The target was a DUF6310 domain-containing protein from Cystobacterineae.

Target sequence: MHNTCADKVPNNGFPGFDALINGKHFDAIQIRAGMLWEIKTDNFDTYSRALRDIVLGKQVPELRRERELARACGFNFRVGVRSAAHMAALEELEPTLDVVVMDWC

Starting minibinder sequence: QDEDVIQIGPGQKVVDRELYQVDNISDDDIDFEGYDTDNKTDSDYAEIVYKKKKKKKKKALKKKRKKRKKRRKKKKKKQ

Predicted structure:
């Protein structure tokens, strides 16, 4: 699931590869756009409220750090998720995070 | 594509996911599909994450070994 979702990112320059930038593995890269991707394939809608809180508490700080690592090397950063609920939850906690729902996933 | 690592800029590269995935397993890759944690403590949750991460790493190592073996056979055939 995760790897196939990453490979199907539109205009993915290197399907089957991670981008190793600033010491961090990113799940996909769009060369022309200068965009690094992190792919979250959580089936978020099935999580309990308690599990959502735990998962988001780990994801948000990590995504902030990954975004800074990408920006330090001149890249944009985007998070792909499977559901609108997951996107909304991330955006509520970090409003400036660029999150999209992956309809190919 | 046969190359494991491709340079795309100064200090910037793409690496074969299966060969290098074992070095990049994190809590974010753990799926809790359908799992009910309403009754769980933080220590119960941490144990579940640890077990799933360990299993995922073992699977990634198996894939890495399989892919390296396949590439060694391909190189012998070219000789």

All structures and effects on binding described here were computed, not measured.

The first variant carried two replacements in the binder, Q1Y and D16T, and was predicted to be strongly deleterious relative to the starting design. Q1, at the N-terminus, had only grazed target F17, and D16, in the second strand, had lain at the edge of target G16 and F17. The variant could not be placed reliably on the target, a failure that such marginal contacts did not explain.

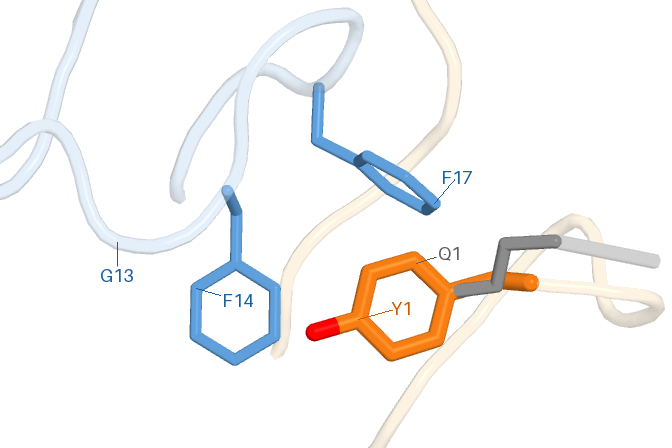
Q1Y near target G13, F14 and F17, with the old side chain in gray, the new one in orange and target residues in blue. Only one of the repeated predictions is pictured each time, with dashes for its possible hydrogen bonds; the text follows the consensus of the predictions, so the two can differ.

D16M, tried alone, scored far below the starting design. Again no dependable complex emerged, so changing D16 was enough to do the damage. Since the aspartate hardly met the target, it may have mattered for the shape or charge of the binder's own strand.

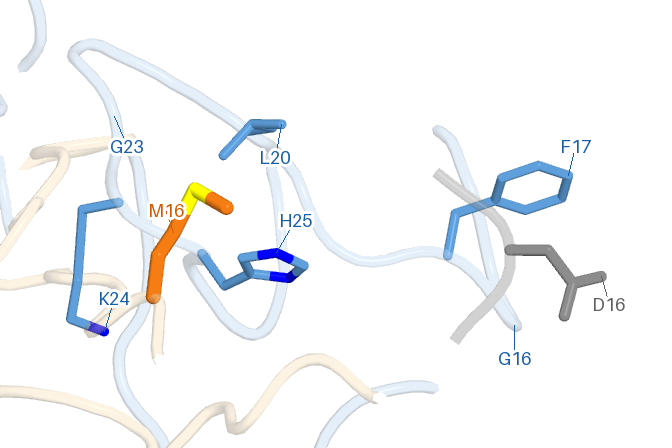
D16M laid onto the earlier design's pose, near target G16, F17, L20 and H25.

The pair K13Y and R17K was predicted to be neutral. In the second strand, Y13 kept the backbone hydrogen bond and packing that K13 had made with target L20, as might be expected where pairing runs through the main chain. In the following loop, binder R17 had formed salt bridges with target D7 and D18. Lysine retained the bridge to D7 and the backbone bond to target G16, apparently an adequate substitute. The starting design remained the running best.

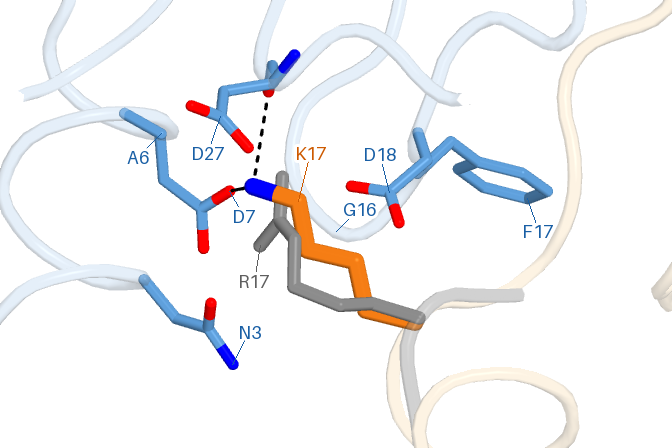
R17K among target N3, D7, G16, F17, D18 and D27.

Combining R17K with D28S and A46E also left predicted binding about the same. K17 behaved as before. Binder loop residue D28 had formed a salt bridge with target K40 while lying near the like charges of target E62 and E66, whereas serine hydrogen-bonded to K40 and E62. In the second helix, binder E46 gained a salt bridge to target K58 as binder D27 lost its own. These exchanges may have cancelled out, and none was kept.

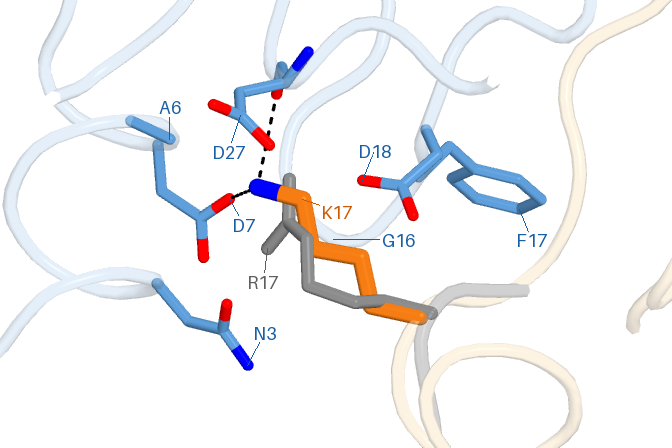
R17K beside target D7, G16, F17 and D18.

A variant with V14R and E33H was predicted to bind much more weakly. V14, in the second strand, had rested against target F14, F17 and A19, and loop residue E33 had hydrogen-bonded to target N43. No trustworthy binding mode was found afterwards. A long, charged arginine would plausibly fit that hydrophobic patch poorly, although the two replacements were not separated here.

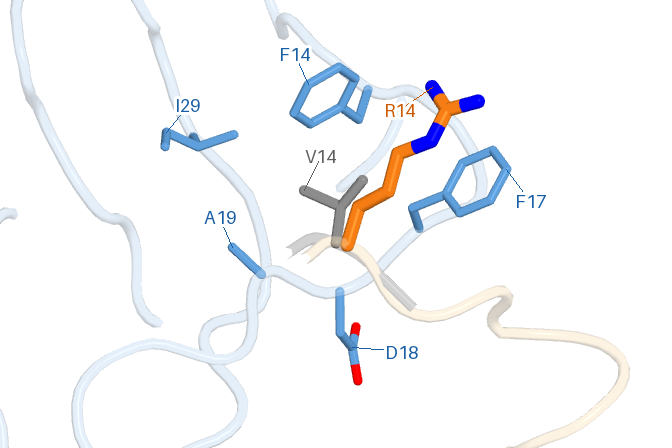
V14R with target F14, F17, D18, A19 and I29.

On its own, E33K was predicted to be neutral and was not retained. The lysine gave up the contact with target N43 and found no lasting partner. That this loop position tolerated a charge reversal suggested the contact was dispensable, and made V14R the likelier cause of the preceding loss.

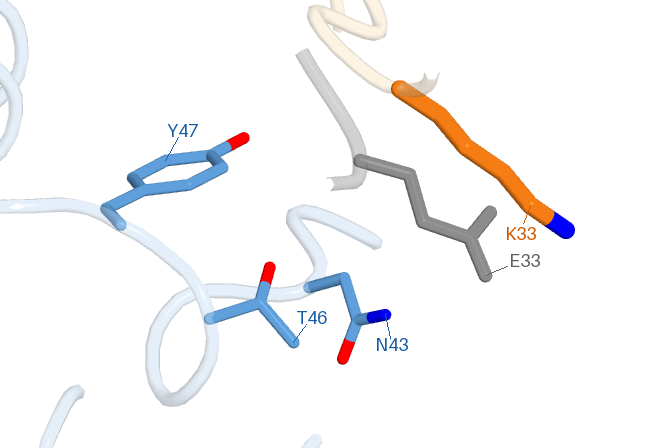
E33K near target N43, T46 and Y47.

Together, D4E and R17P underperformed the starting design by a wide margin in silico. Loop residue D4 had only brushed target F17, but R17 had combined its salt bridges with hydrogen bonds to the backbone of target G16, F17 and D27. The variant's position on the target was uncertain. Proline lacks both a positive charge and a backbone NH, so it probably could not sustain that network.

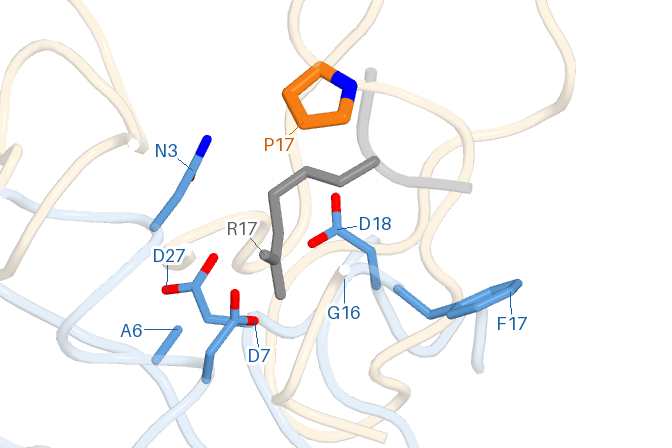
R17P overlaid on the earlier design's pose, with target D7, G16, F17, D18 and D27.

The next variant combined D28S, K40L and K75R, and was predicted to bind much more tightly. Binder S28 exchanged the salt bridge with target K40 for a hydrogen bond to target D42, while lying against target K40 and T41. The binder's own K40, in a loop, had made no stable contact, but leucine there settled onto target I54. Binder Y45 also reached target V55, although binder D27 lost its bridge to target K58. R75, in the second helix, stayed out of the interface. Broader hydrophobic coverage of the target helix was a plausible source of the gain, but no replacement was isolated. All three passed into the new running best.

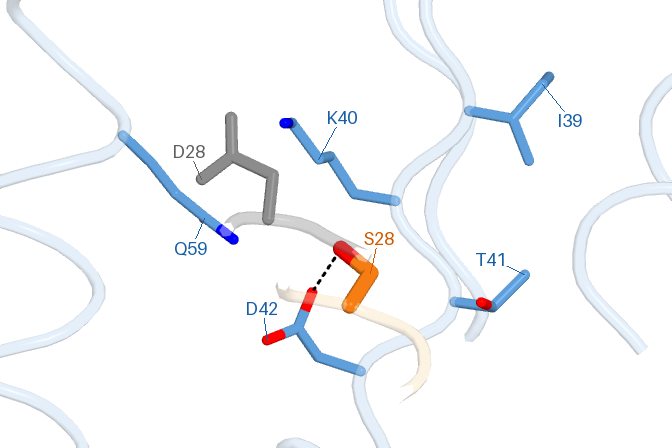
D28S with the old binder laid onto the new pose, beside target K40, T41, D42 and Q59.

On this background, K13F with the reversion S28D was predicted to be neutral. F13 kept the backbone bond to target L20 but no longer packed against it. D28 touched target H2 and hydrogen-bonded to the backbone of target T41, at the price of approaching the like charge of target D42. The variant was set aside, though it hinted that serine had not been the main source of the earlier gain.

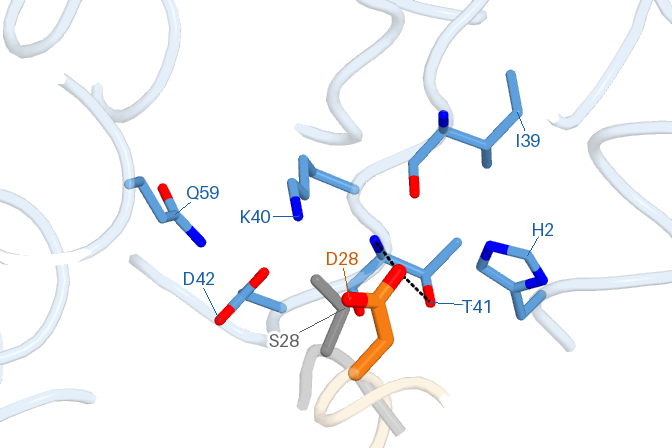
S28D among target H2, K40, T41, D42 and Q59.

R17K, T37P and R75K together were predicted to weaken binding. This time K17 held the salt bridge to target D18 and lost the one to D7. In the binder loop, P37 preserved the backbone bond to target S48 and the contact with target L51, but lacked the hydroxyl through which threonine had also bonded to S48. Position 75 still had no partner, and binder Q21 lost a hydrogen bond to target N3. The missing polar contacts or a stiffer loop could have been responsible.

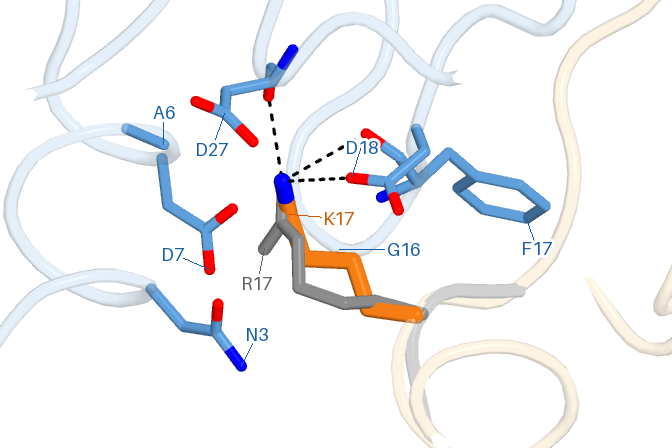
R17K with target N3, D7, F17 and D18.

Pairing R17K with T41D scored level with the running best, which stayed in place. K17 bridged to target D7 but not D18, and binder V15 slipped off target L20. Binder loop position 41 only skimmed target I54 as either threonine or aspartate, which may be why an added charge was tolerated there.

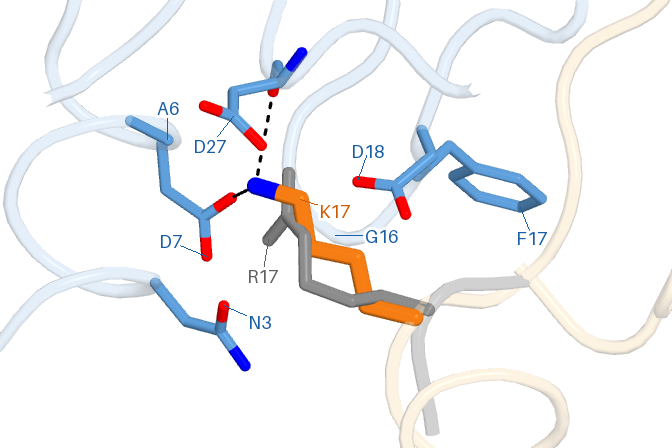
R17K near target D7, G16, D18 and D27.

I8V with D38H likewise made no appreciable difference to predicted binding, and neither was kept. In the first strand, the shorter valine still reached target F14, preserving the hydrophobic contact. Binder loop position 38 remained on the fringe of target S48 and A50, where its side chain seemed to matter little.

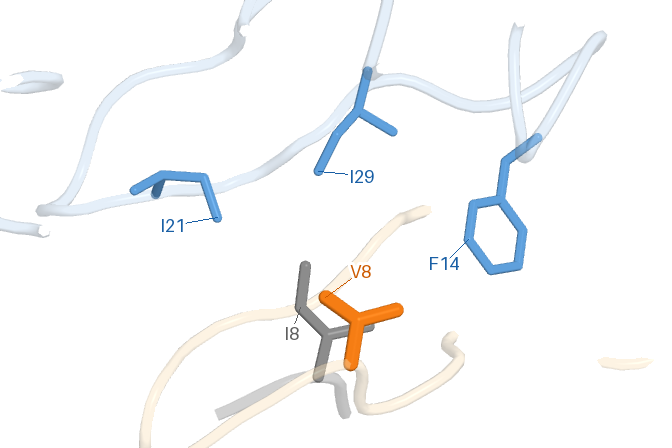
I8V beside target F14, I21 and I29.

A variant carrying R17K and D29Q outperformed the running best in silico. K17 again favored target D7 over D18. Binder loop residue D29 had touched target H2 and hydrogen-bonded to target T41, and glutamine kept only the H2 contact. Its neighbor S28, however, gained a backbone hydrogen bond to target T41 and another bond to target Q59. Removing a negative charge may have let this loop sit more comfortably near acidic target D42. R17K had brought no gain in other combinations, which pointed toward D29Q without proving it. Both replacements were carried forward.

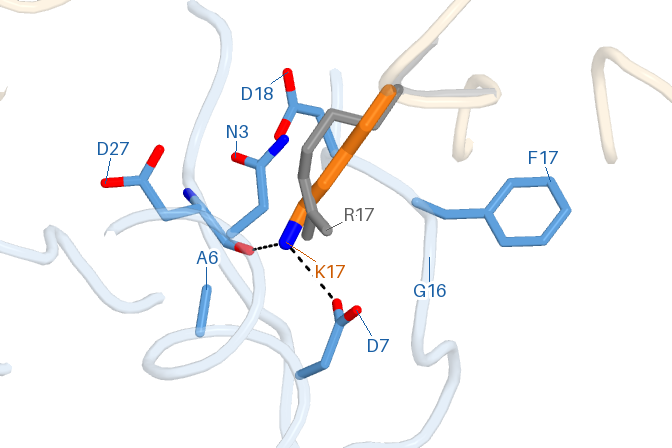
R17K surrounded by target N3, A6, D7, G16, F17, D18 and D27.

Q12D, Q21S and Y45K were jointly predicted to be highly deleterious. Q12, in the second strand, had lain against target I21 and F75, and Q21, in the first helix, had hydrogen-bonded to target N3. Y45, in the second helix, had covered target L51, I54, V55 and K58. The variant yielded no credible bound arrangement. Charges placed against two largely hydrophobic surfaces were a likely cause, but the blame could not be divided.

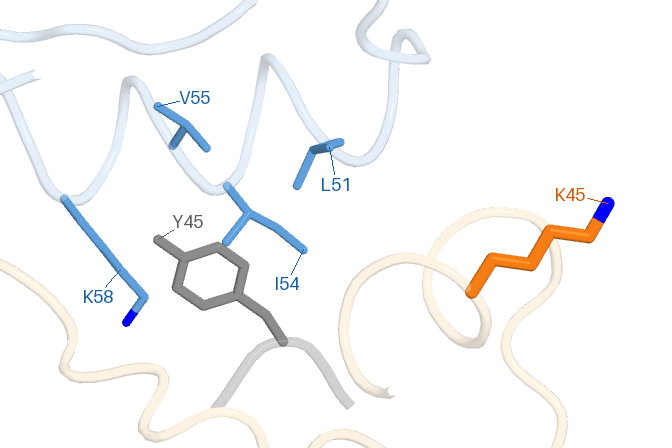
Y45K superimposed on the earlier design's pose, facing target L51, I54, V55 and K58.

With Q29N and F32L, the design scored far below the running best. N29 left target H2 and hydrogen-bonded to target K40, while binder S28 lost its bonds to target T41 and D42. Further along the loop, L32 still contacted target Y47 and L51, as phenylalanine had. New hydrogen bonds, including one from binder D31 to target Y47, did not make up the difference. Either the rearranged loop or the loss of a broad aromatic face could have been costly.

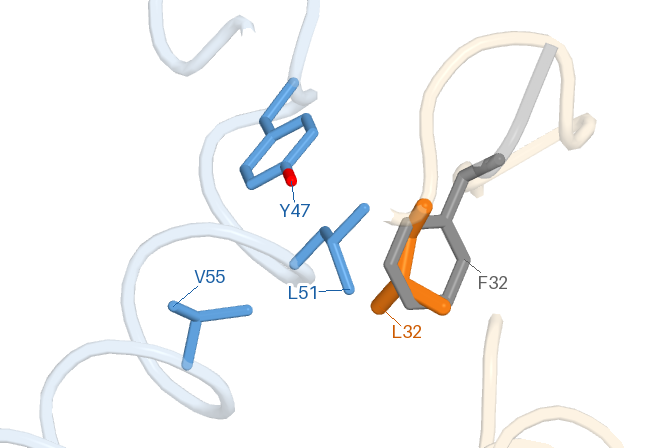
F32L against target Y47, L51 and V55.

The combination of K13R, F32K and D42S was predicted to weaken binding greatly. R13 preserved the contacts with target L20, and binder position 42, in the second helix, stayed at the margin of target I54. K32 touched target Y47 and bonded to the backbone of target T46, but abandoned target L51. Binder Q21 and S28 also lost contacts. Both variants lacking F32 had now fared poorly, suggesting that its ring suited this site, though each carried other replacements.

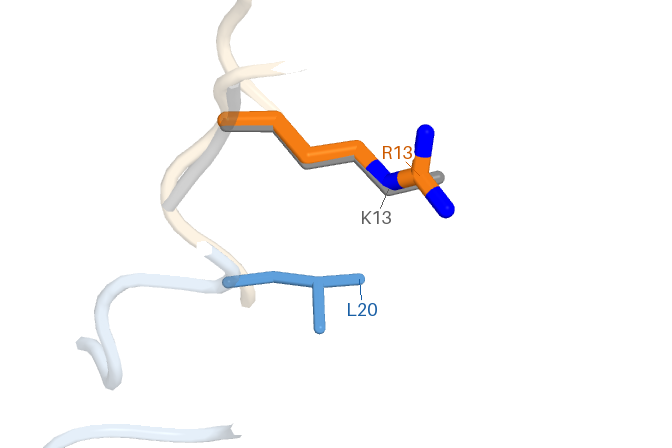
K13R next to target L20.

Another variant brought together I6L, D16L and S28N, and it underperformed severely in silico. I6, in the first strand, had leaned on target F14 and F17, and S28 had bonded to target T41, D42 and Q59. The modelled complex was too uncertain for new contacts to be read. Losing binder D16 may have sufficed, as it had with D16M, so little could be concluded about the other two replacements.

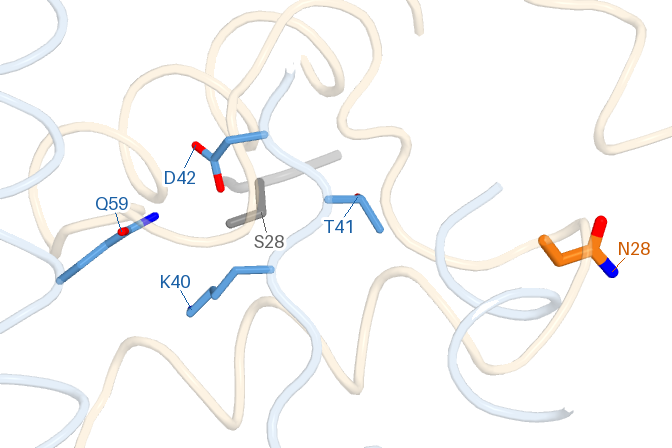
S28N laid onto the earlier design's pose, near target K40, T41, D42 and Q59.

The single replacement K64A was predicted to be beneficial and was adopted. Neither lysine nor alanine at this position in the second helix made a persistent contact with the target. Elsewhere, binder V15 regained its packing against target L20, and K17 picked up a salt bridge to target D18 and a bond to the backbone of target F17. Alanine favors helices and could have eased repulsion in this lysine-rich stretch, but the contacts did not reveal how the effect reached the interface.

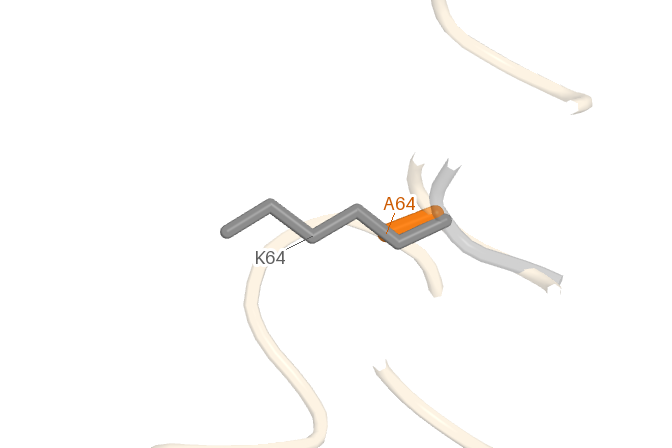
K64A, with no target residue close enough to be drawn.

That variant was the best design overall. It carried R17K, D28S, D29Q, K40L, K64A and K75R, had a confidently modelled interface, and was predicted to bind much more tightly than the starting design.

Final sequence: QDEDVIQIGPGQKVVDKELYQVDNISDSQIDFEGYDTDNLTDSDYAEIVYKKKKKKKKKALKKARKKRKKRRKKRKKKQ

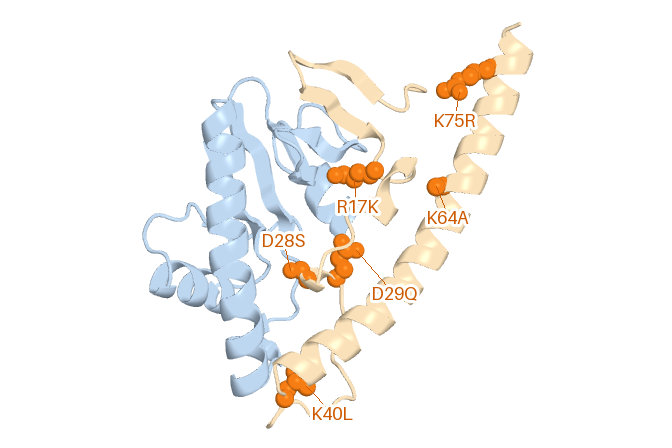
The final complex, with the target in pale blue, the binder in pale orange and the side chains that differ from the start as orange spheres.

Taken together, the predictions favored a binder that paired a strand with the target and backed it with hydrophobic side chains. Binder positions 13 and 15 made backbone bonds to target L20 and D18, while I6, I8 and V14 covered the patch around target F14 and F17. Aromatic residues at 13 and valine at 8 appeared acceptable. Position 17 suited a positive side chain, arginine or lysine, within reach of target D7 and D18.

On the target surface formed by Y47, L51, I54 and V55, the predictions favored aromatic or aliphatic residues, supplied by binder F32, L40 and Y45, with T37 bonding to nearby target S48. Beside the mixed charges of target K40 and D42, the best design used the uncharged polar pair S28 and Q29, although aspartate at 28 had been tolerated earlier. Away from the interface, alanine was preferred to lysine at binder position 64.

The clearest thing to avoid was replacing binder D16, despite its sparse contacts. With less certainty, because the replacements came in groups, the predictions also disfavored proline at 17 or 37, loss of the aromatic ring at 32, and charged side chains at 12, 14 or 45, where the binder met hydrophobic parts of the target.